Nanobody swaps against a PilZ domain-containing protein

The target is a PilZ domain-containing protein from Bacteria, and the chain used here may be only one domain of it. Many PilZ domains bind the bacterial messenger cyclic di-GMP.

Target sequence: MMDSGAGNSAGSDRKGKADRQFHRDYVVLRAIMSINEETPVSCGLMDISVGGAKCKMDFGEPKEKDKILLFVEAIGFRGKGSVIRTYYTPTGLEVAIKFDELQKDIPGKMLQYKIRSHESKLWKKQRR

The binder is a nanobody of 112 residues. Both chains are numbered sequentially, so binder numbers may differ from antibody schemes.

Starting binder sequence: EVQLVESGGGLVQAGGSLRLSCVASGITLKNNANAWYRQPPGNERDWVATIFGGNTEYADSVKGRFTVSRDNAKNTLYLQMNSLEPEDTATYYCWDFFKNIWGQGTLVTVSS

Predicted complex (target, then binder):
């Protein structure tokens, strides 16, 4: 559930939609990033769309215009982009990435991940 | 020519050990990110382990039993597999982050 909305949205008006808090301190998926073809580092994927991603950096300090290669194992995503904004927050550096090409497969990859994640949780409950 | 070539697969009894190798040519493993994946019969390819920048990460199902390592001088990635279980039966592939290439795979069969 991604809804933290504009200040007036239903289903908990602080939830969902594109106006959700990017300052919420949560990582959705593990990722690996190369900055300007340097040695890859770990990072956390916070949000992803067909046009870009937002990542929380464990290491490294990407800067605007840096070239990025991003890999998100859980959804089988690998894509190139560039940093368009950086955000220094109390919990660390976050970066917004614009992909070089629209990643039209991302909605499907995210759906398949959600399906697999739900099935895994049901399986584990049945095995208790 | 860029290639990843796995070897070391075979038949092993449950509880046994096996070491897989992945020799790279045409790319350098130093300062790279490389991973092992496995594809159980009739299933999708699953992530096993990744090595990058001096770090290693493991899938929960293999943590504590498998160790990924790299020999930069030999340009070779390794997977040491201990305490093997029948569920580890799969074709194992190595993968390169920068080129997005896979090896041909090496079959590991763990009998009970």
């Amino acid at each position: 559930m991604m809804d933290s909305g504009a200040g007036n949205s239903a289903g908990s008006d602080r939830k969902g939609k594109a106006d959700r808090q990017f300052h919420r301190d949560y990582v959705v998926l593990r990722a690996i990033m190369s900055i300007n073809e340097e040695t890859p580092v770990s990072c956390g994927l916070m949000d992803i769309s067909v046009g870009g991603a937002k990542c929380k950096m464990d290491f490294g300090e990407p800067k605007e215009k840096d070239k990025i290669l991003l890999f998100v194992e859980a959804i089988g995503f690998r894509g190139k982009g560039s940093v368009i904004r950086t955000y220094y927050t109390p919990t660390g550096l976050e970066v917004a990435i614009k992909f070089d090409e629209l990643q039209k497969d991302i909605p499907g990859k995210m759906l398949q991940y959600k399906i697999r994640s739900h099935e895994s949780k049901l399986w584990k409950k049945q095995r208790r | 020519e860029v290639q990843l070539v796995e070897s070391g697969g075979g038949l092993v009894q449950a509880g046994g050990s096996l070491r897989l190798s992945c020799v790279a040519s045409g790319i350098t493993l130093k300062n790279n990110a490389n991973a092992w994946y496995r594809q159980p019969p009739g299933n999708e390819r699953d992530w096993v382990a990744t090595i990058f920048g001096g770090n290693t990460e493991y899938a929960d199902s293999v943590k504590g039993r498998f160790t990924v390592s790299r020999d930069n001088a030999k340009n070779t990635l390794y997977l040491q597999m201990n305490s093997l279980e029948p569920e580890d039966t799969a074709t194992y592939y190595c993968w390169d982050f920068f080129k997005n290439i896979w090896g041909q795979g090496t079959l590991v069969t763990v009998s009970s």

The site is mostly strand, with a greasy middle (target Ile32, Val41, Leu69, Leu70 and Phe71) beside a loop holding target Pro40. Charge surrounds it: target Arg30 and Arg78 are positive, target Glu37 and Glu73 negative. In the starting design, CDR3 did much of the work. Binder Phe97 reached into the greasy middle, and the backbones of binder Phe97 and Phe98 both hydrogen-bonded to target Arg78. In CDR2, binder Phe52 lay on target Ile32, Val41 and Ser42, while binder Glu57 formed a salt bridge with target Arg30.

Every structure and every verdict below was computed, and nothing was measured in a laboratory. The starting design served as the first current lead.

1. Round 1 tested p.Asn32Arg in CDR1. The old asparagine only grazed target Pro40. The swap ranked far worse than the current lead, which stayed in place. The model found no dependable placement for the complex, so the arginine's contacts cannot be read. Losing so light a touch does not explain so large a drop.

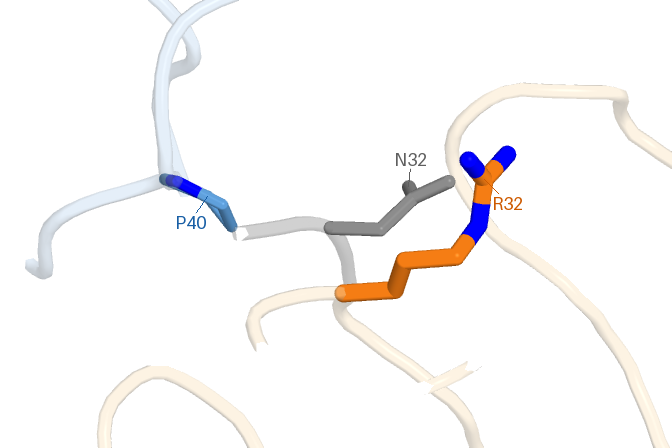
Close-up of p.Asn32Arg with target Pro40, showing the old side chain in gray, the new one in orange and the target in blue. In every panel, a dashed line is a polar contact in that particular model; the text counts only contacts that most of the models share.

2. Round 2 tested p.Asn32Arg + p.Phe52Leu. Binder Asn32 grazed target Pro40, and binder Phe52, in CDR2, covered target Ile32, Val41 and Ser42. The pair was computed to be highly unfavorable, and the starting design remained the current lead. Again the pose was unreliable. Since the arginine alone had fared just as badly, this round says little about the leucine.

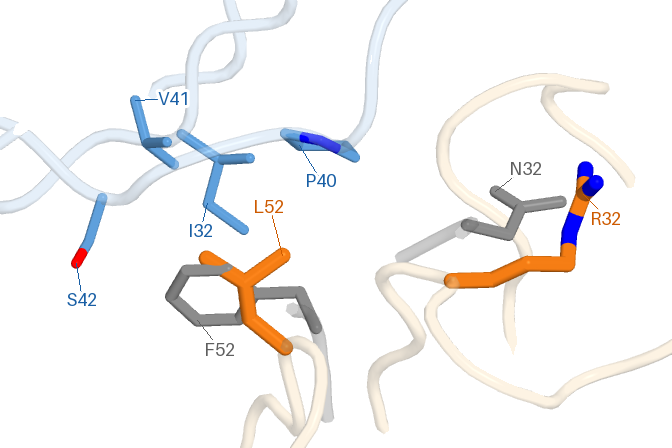
Close-up of p.Asn32Arg + p.Phe52Leu with target Ile32, Pro40, Val41 and Ser42.

3. Round 3 tested p.Asn32Arg + p.Phe98Leu. Binder Phe98, in CDR3, rested on target Ser34, Glu37 and Pro40, and its backbone hydrogen-bonded to target Arg78. The modelled interface improved, and the pair became the current lead. Binder Leu98 kept target Pro40 and the backbone bond, while binder Arg32 held no steady contact. Nearby, binder Ala33 moved from target Pro40 to Ile32, binder Tyr37 met target Gly76, and binder Trp47 reached target Ala74. Compared with round 1, the leucine made the difference, perhaps because its smaller side chain let neighbors settle closer.

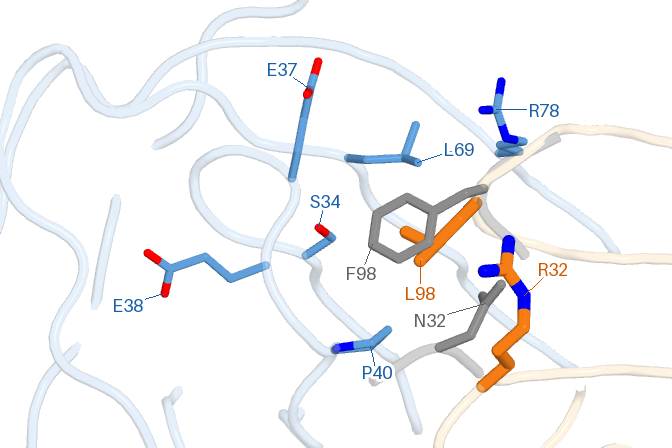
Close-up of p.Asn32Arg + p.Phe98Leu with target Ser34, Glu37, Glu38, Pro40, Leu69 and Arg78.

4. Round 4 tested p.Leu98Trp. The leucine touched target Pro40 and carried the backbone hydrogen bond to target Arg78. The swap was predicted to impair binding severely, so the current lead was kept. No trustworthy pose emerged to show where the tryptophan went. It is much larger than leucine, and probably too bulky for this spot.

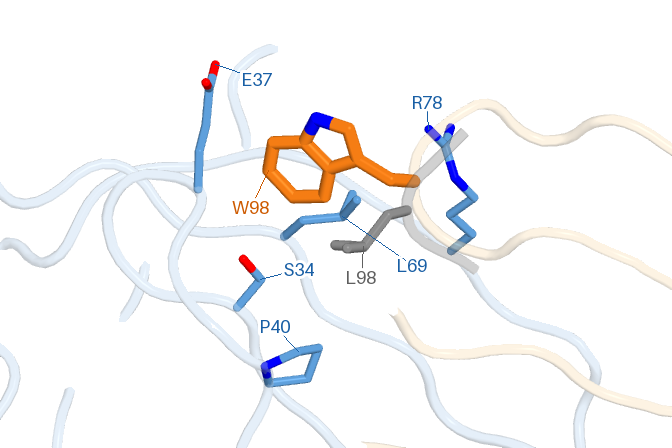
Close-up of p.Leu98Trp with target Ser34, Glu37, Pro40, Leu69 and Arg78.

5. Round 5 tested p.Thr50Ile at the start of CDR2. The threonine sat against target Phe71 and Glu73 and hydrogen-bonded to Glu73. With isoleucine the design ranked far worse, and the current lead did not change. The modelled complex was too uncertain to give new contacts. Isoleucine is bulkier and its side chain cannot hydrogen-bond, and either could have hurt.

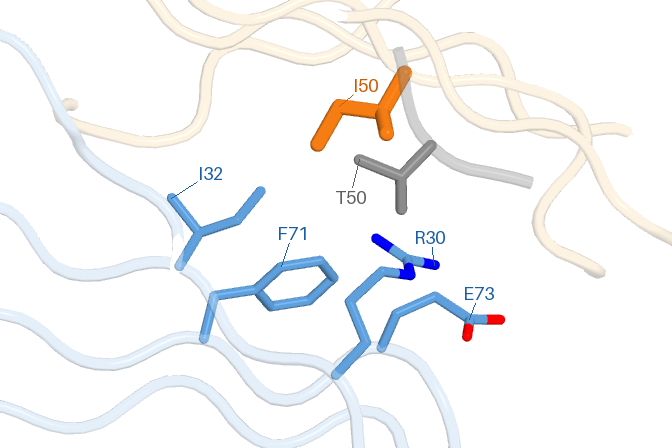
Close-up of p.Thr50Ile with target Arg30, Ile32, Phe71 and Glu73.

6. Round 6 tested p.Asn55Phe + p.Leu98Phe. Binder Asn55, in CDR2, had no steady target contact, while binder Leu98 touched target Pro40 and bonded through its backbone to target Arg78. The modelled interface deteriorated greatly, and the current lead stood. This time the pose was readable. Binder Phe98 added target Ser34 and kept the backbone bond, and binder Tyr37 gained target Phe71 and a hydrogen bond to the backbone of Glu73. However, binder Thr50 no longer lay against target Phe71 and Glu73, and binder Ala33 left Ile32. The larger phenylalanine may have displaced these neighbors, though the two swaps were not separated.

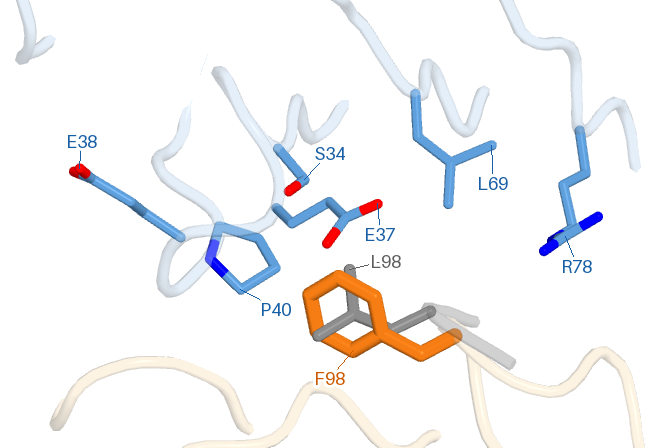
Close-up of p.Leu98Phe with target Ser34, Glu37, Glu38, Pro40, Leu69 and Arg78.

7. Round 7 tested p.Thr50Ile + p.Asn100Tyr. Binder Thr50 touched target Phe71 and Glu73, with its hydrogen bond to Glu73, and binder Asn100, in CDR3, lay on target Arg78. The pair was computed to be highly unfavorable, so the current lead held. No contacts could be assigned with confidence. The isoleucine had already failed alone, which leaves the tyrosine's share unknown.

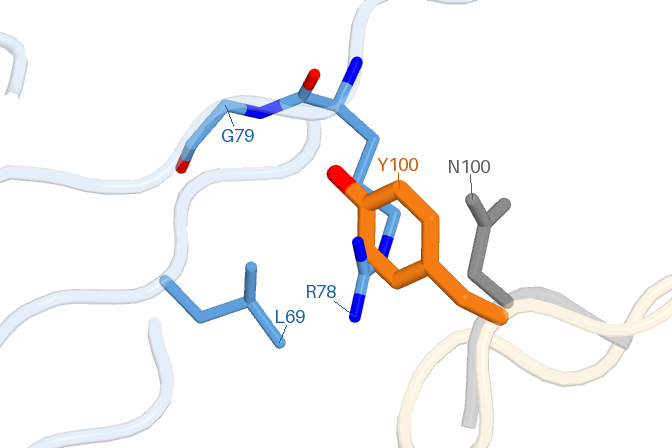
Close-up of p.Asn100Tyr, laid onto the earlier design's pose, with target Leu69, Arg78 and Gly79.

8. Round 8 tested p.Lys99His in CDR3. The lysine made only slight contact with target Arg78. The swap ranked far worse, and the current lead was retained. The complex could not be placed reliably, and the lysine's faint contact gives no clear reason for the size of the loss.

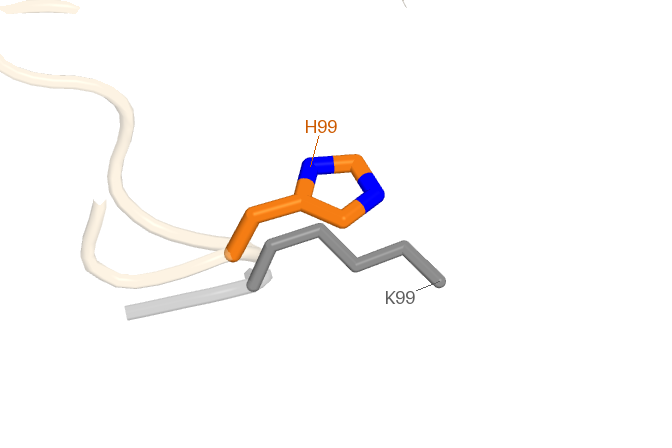
Close-up of p.Lys99His, with no target residue near enough to be drawn.

9. Round 9 tested p.Glu57Trp + p.Asn100Glu. Binder Glu57, in CDR2, lay against target Glu73 in the current lead, and binder Asn100 against target Arg78. Together the swaps were predicted to impair binding strongly, and they were dropped. The model offered no firm pose. Tryptophan gives up a negative charge that could pair with nearby target Arg30, a plausible cost, but the two effects cannot be told apart.

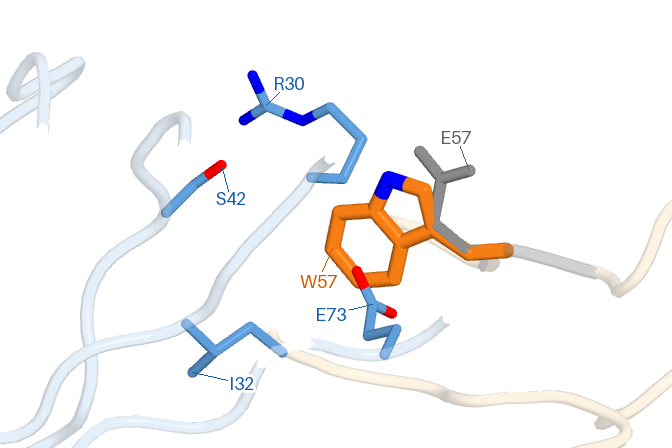
Close-up of p.Glu57Trp, laid onto the earlier design's pose, with target Arg30, Ile32, Ser42 and Glu73.

10. Round 10 tested p.Phe52Ser. The phenylalanine covered target Ile32, Pro40, Val41 and Ser42. The modelled interface deteriorated sharply, leaving the current lead as it was. The serine's contacts could not be resolved. Small and polar, it probably covers this largely greasy patch poorly.

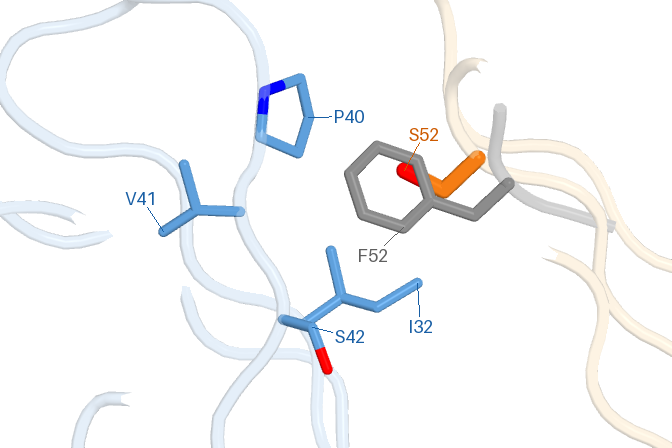
Close-up of p.Phe52Ser with target Ile32, Pro40, Val41 and Ser42.

11. Round 11 tested p.Thr50Arg. The threonine lay on target Phe71 and Glu73 and hydrogen-bonded to Glu73. Arginine ranked far worse, and the current lead was unchanged. Its position in the model was not dependable. Arginine can hydrogen-bond and has the opposite charge to target Glu73, so bulk, which it shares with isoleucine, looks the likelier problem.

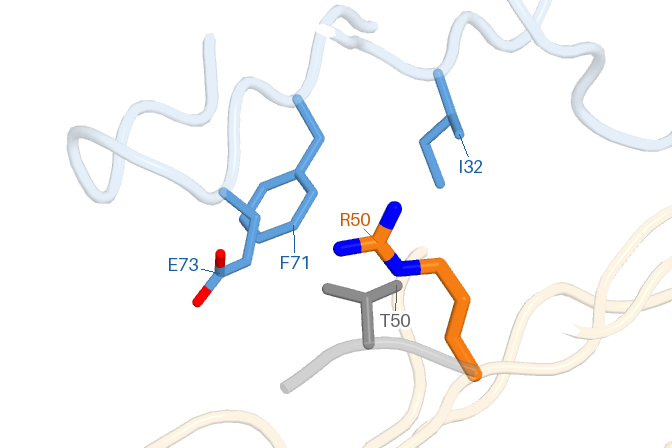
Close-up of p.Thr50Arg with target Ile32, Phe71 and Glu73.

12. Round 12 tested p.Thr50Pro + p.Leu98Ala. Binder Thr50 held target Phe71 and Glu73, including the hydrogen bond, and binder Leu98 held target Pro40 plus its backbone bond to Arg78. The combination was computed to be highly unfavorable and was not carried forward. No clear pose came out. Proline's side chain cannot hydrogen-bond and alanine offers less greasy surface, but either swap could be to blame.

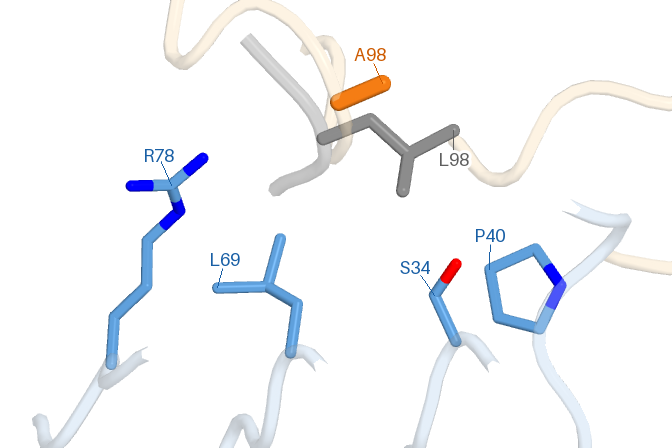
Close-up of p.Leu98Ala with target Ser34, Pro40, Leu69 and Arg78.

13. Round 13 tested p.Asn55Ser in CDR2. The asparagine had no steady contact with the target. The swap was predicted to improve binding and became the current lead. The serine made no steady contact either, and no other contact changed, so the contacts do not explain the gain.

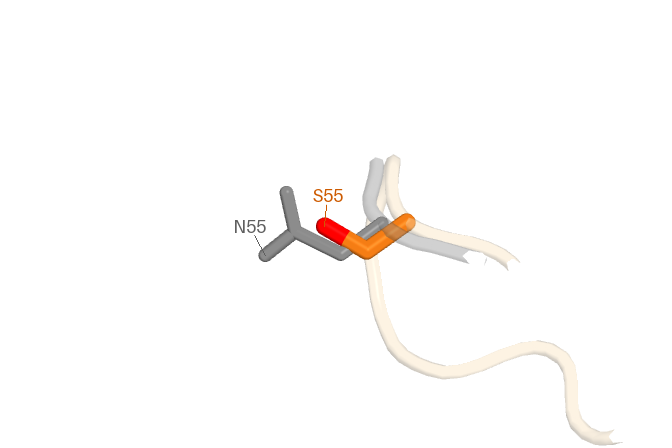
Close-up of p.Asn55Ser, with no target residue near enough to be drawn.

14. Round 14 tested p.Asn31Thr in CDR1. The asparagine just met target Thr39. The swap was computed to be neutral, and the current lead was kept. The threonine met target Thr39 just as lightly, which fits a position with little at stake.

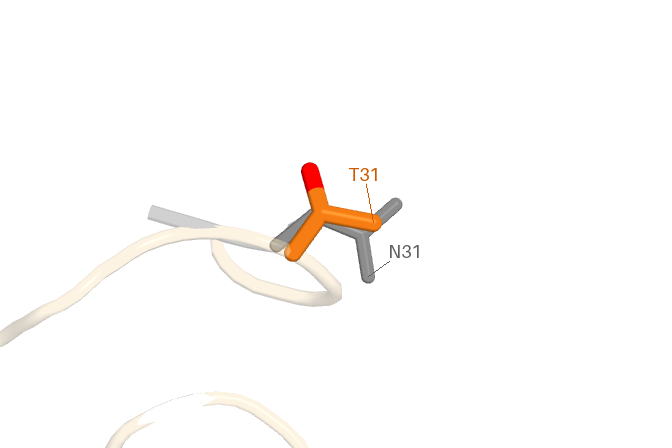
Close-up of p.Asn31Thr, with no target residue near enough to be drawn.

15. Round 15 tested p.Phe52Met + p.Phe97Tyr. Binder Phe52 covered target Ile32, Pro40, Val41 and Ser42. Binder Phe97, in CDR3, touched target Ile32, Ser34, Pro40, Leu69, Leu70, Phe71 and Arg78, with a backbone hydrogen bond to Arg78. The pair ranked far worse, and the current lead stayed. The new contacts were unreadable. Tyrosine may bring an unwelcome polar group into a greasy pocket, but methionine's part was not isolated.

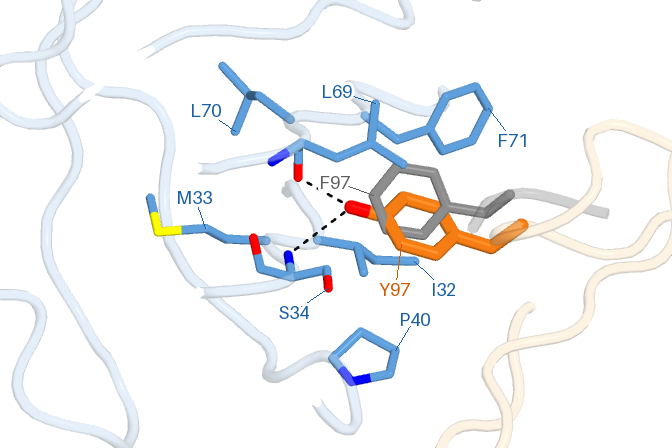
Close-up of p.Phe97Tyr with target Ile32, Met33, Ser34, Pro40, Leu69, Leu70 and Phe71.

16. Round 16 tested p.Phe52Leu on its own. The phenylalanine lay across target Ile32, Pro40, Val41 and Ser42. The modelled interface improved, and the swap was taken into the current lead. Binder Leu52 kept all four contacts, while binder Ala33 gained target Pro40 and binder Glu57 gained Arg30. Leucine stays greasy but is smaller, which may have let these neighbors come closer.

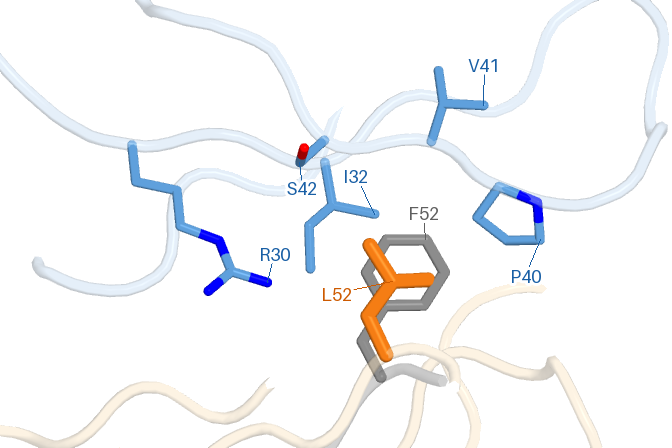
Close-up of p.Phe52Leu with target Arg30, Ile32, Pro40, Val41 and Ser42.

17. Round 17 tested p.Leu98His. The leucine touched target Pro40, and its backbone hydrogen-bonded to target Arg78. Histidine was predicted to impair binding severely, so the current lead remained. The model gave no settled pose. A polar ring is probably a poor substitute for a greasy side chain against target Pro40.

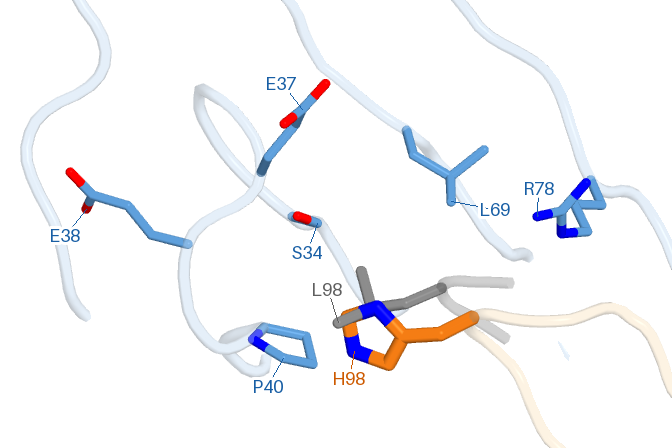
Close-up of p.Leu98His with target Ser34, Glu37, Glu38, Pro40, Leu69 and Arg78.

18. Round 18 tested p.Ala33Trp + p.Trp95Gln. Binder Ala33, in CDR1, sat on target Pro40, and binder Trp95, in CDR3, on target Phe71 and Arg78. The pair ranked far worse and was set aside. Where the new side chains went is uncertain. One swap adds great bulk and the other removes a broad aromatic surface, so either might account for the loss.

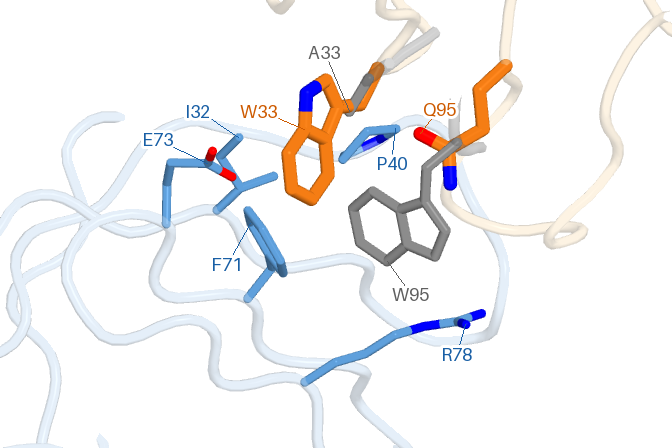
Close-up of p.Ala33Trp + p.Trp95Gln with target Ile32, Pro40, Phe71, Glu73 and Arg78.

19. Round 19 tested p.Leu52Asn + p.Leu98Lys. Binder Leu52 covered target Ile32, Pro40, Val41 and Ser42, and binder Leu98 touched target Pro40 and made its backbone bond to Arg78. The pair was computed to be highly unfavorable, and the current lead was kept. No reliable contacts were available. Both swaps put polar groups where greasy ones had been, a likely cause, though their shares are unknown.

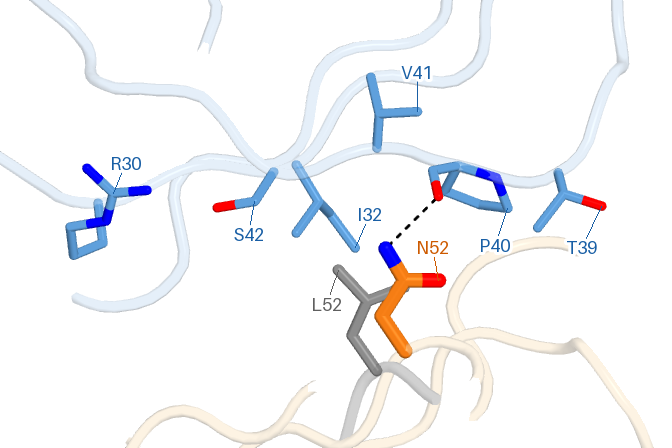
Close-up of p.Leu52Asn with target Arg30, Ile32, Thr39, Pro40, Val41 and Ser42.

The best design overall was the lead set in round 16. It carries p.Asn32Arg + p.Phe52Leu + p.Asn55Ser + p.Phe98Leu and ranked far better than the starting design, with a confidently modelled interface. Whether it really binds is unknown.

Best binder sequence: EVQLVESGGGLVQAGGSLRLSCVASGITLKNRANAWYRQPPGNERDWVATILGGSTEYADSVKGRFTVSRDNAKNTLYLQMNSLEPEDTATYYCWDFLKNIWGQGTLVTVSS

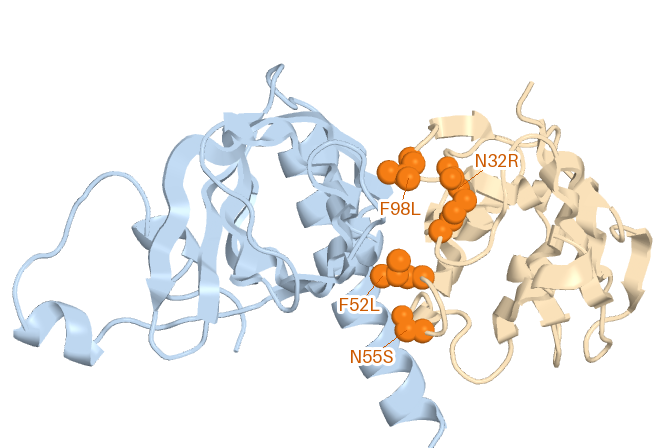
The whole complex, with the target in pale blue, the binder in pale orange and the side chains that differ from the start as orange spheres.

What this target wants from a binder

The predictions favor a greasy core framed by a few polar contacts. Binder Phe97 makes the most contacts, reaching target Ile32, Pro40, Leu69, Leu70 and Phe71. Keeping it aromatic and free of polar groups looks prudent, although tyrosine was tried only alongside another swap.

At binder position 98, a medium-sized greasy side chain is favored against target Pro40. Leucine did well, while tryptophan and histidine each failed alone. Phenylalanine did poorly once binder Arg32 was present. Alanine and lysine failed only in pairs, so the case against them is weaker.

Binder position 52 also favors leucine, over target Ile32, Pro40, Val41 and Ser42. Phenylalanine was workable and serine was not; methionine and asparagine were never tested alone.

Binder position 50 favors the small, hydrogen-bonding threonine beside target Glu73. Isoleucine and arginine each failed there, so bulk is best avoided, even with a matching charge.

At the edges, the modelled salt bridge between binder Glu57 and target Arg30 is worth keeping, as are binder Trp95 on target Phe71 and Arg78 and binder Asn100 on Arg78. These positions were changed only in pairs, so their individual weight is uncertain.

Contacts do not tell the whole story. Serine at binder position 55 helped without touching the target, and histidine at position 99 hurt although the lysine it replaced had barely met it. Binder position 31 tolerated threonine. Arginine at position 32 did well only together with leucine at position 98, so those two are best considered together.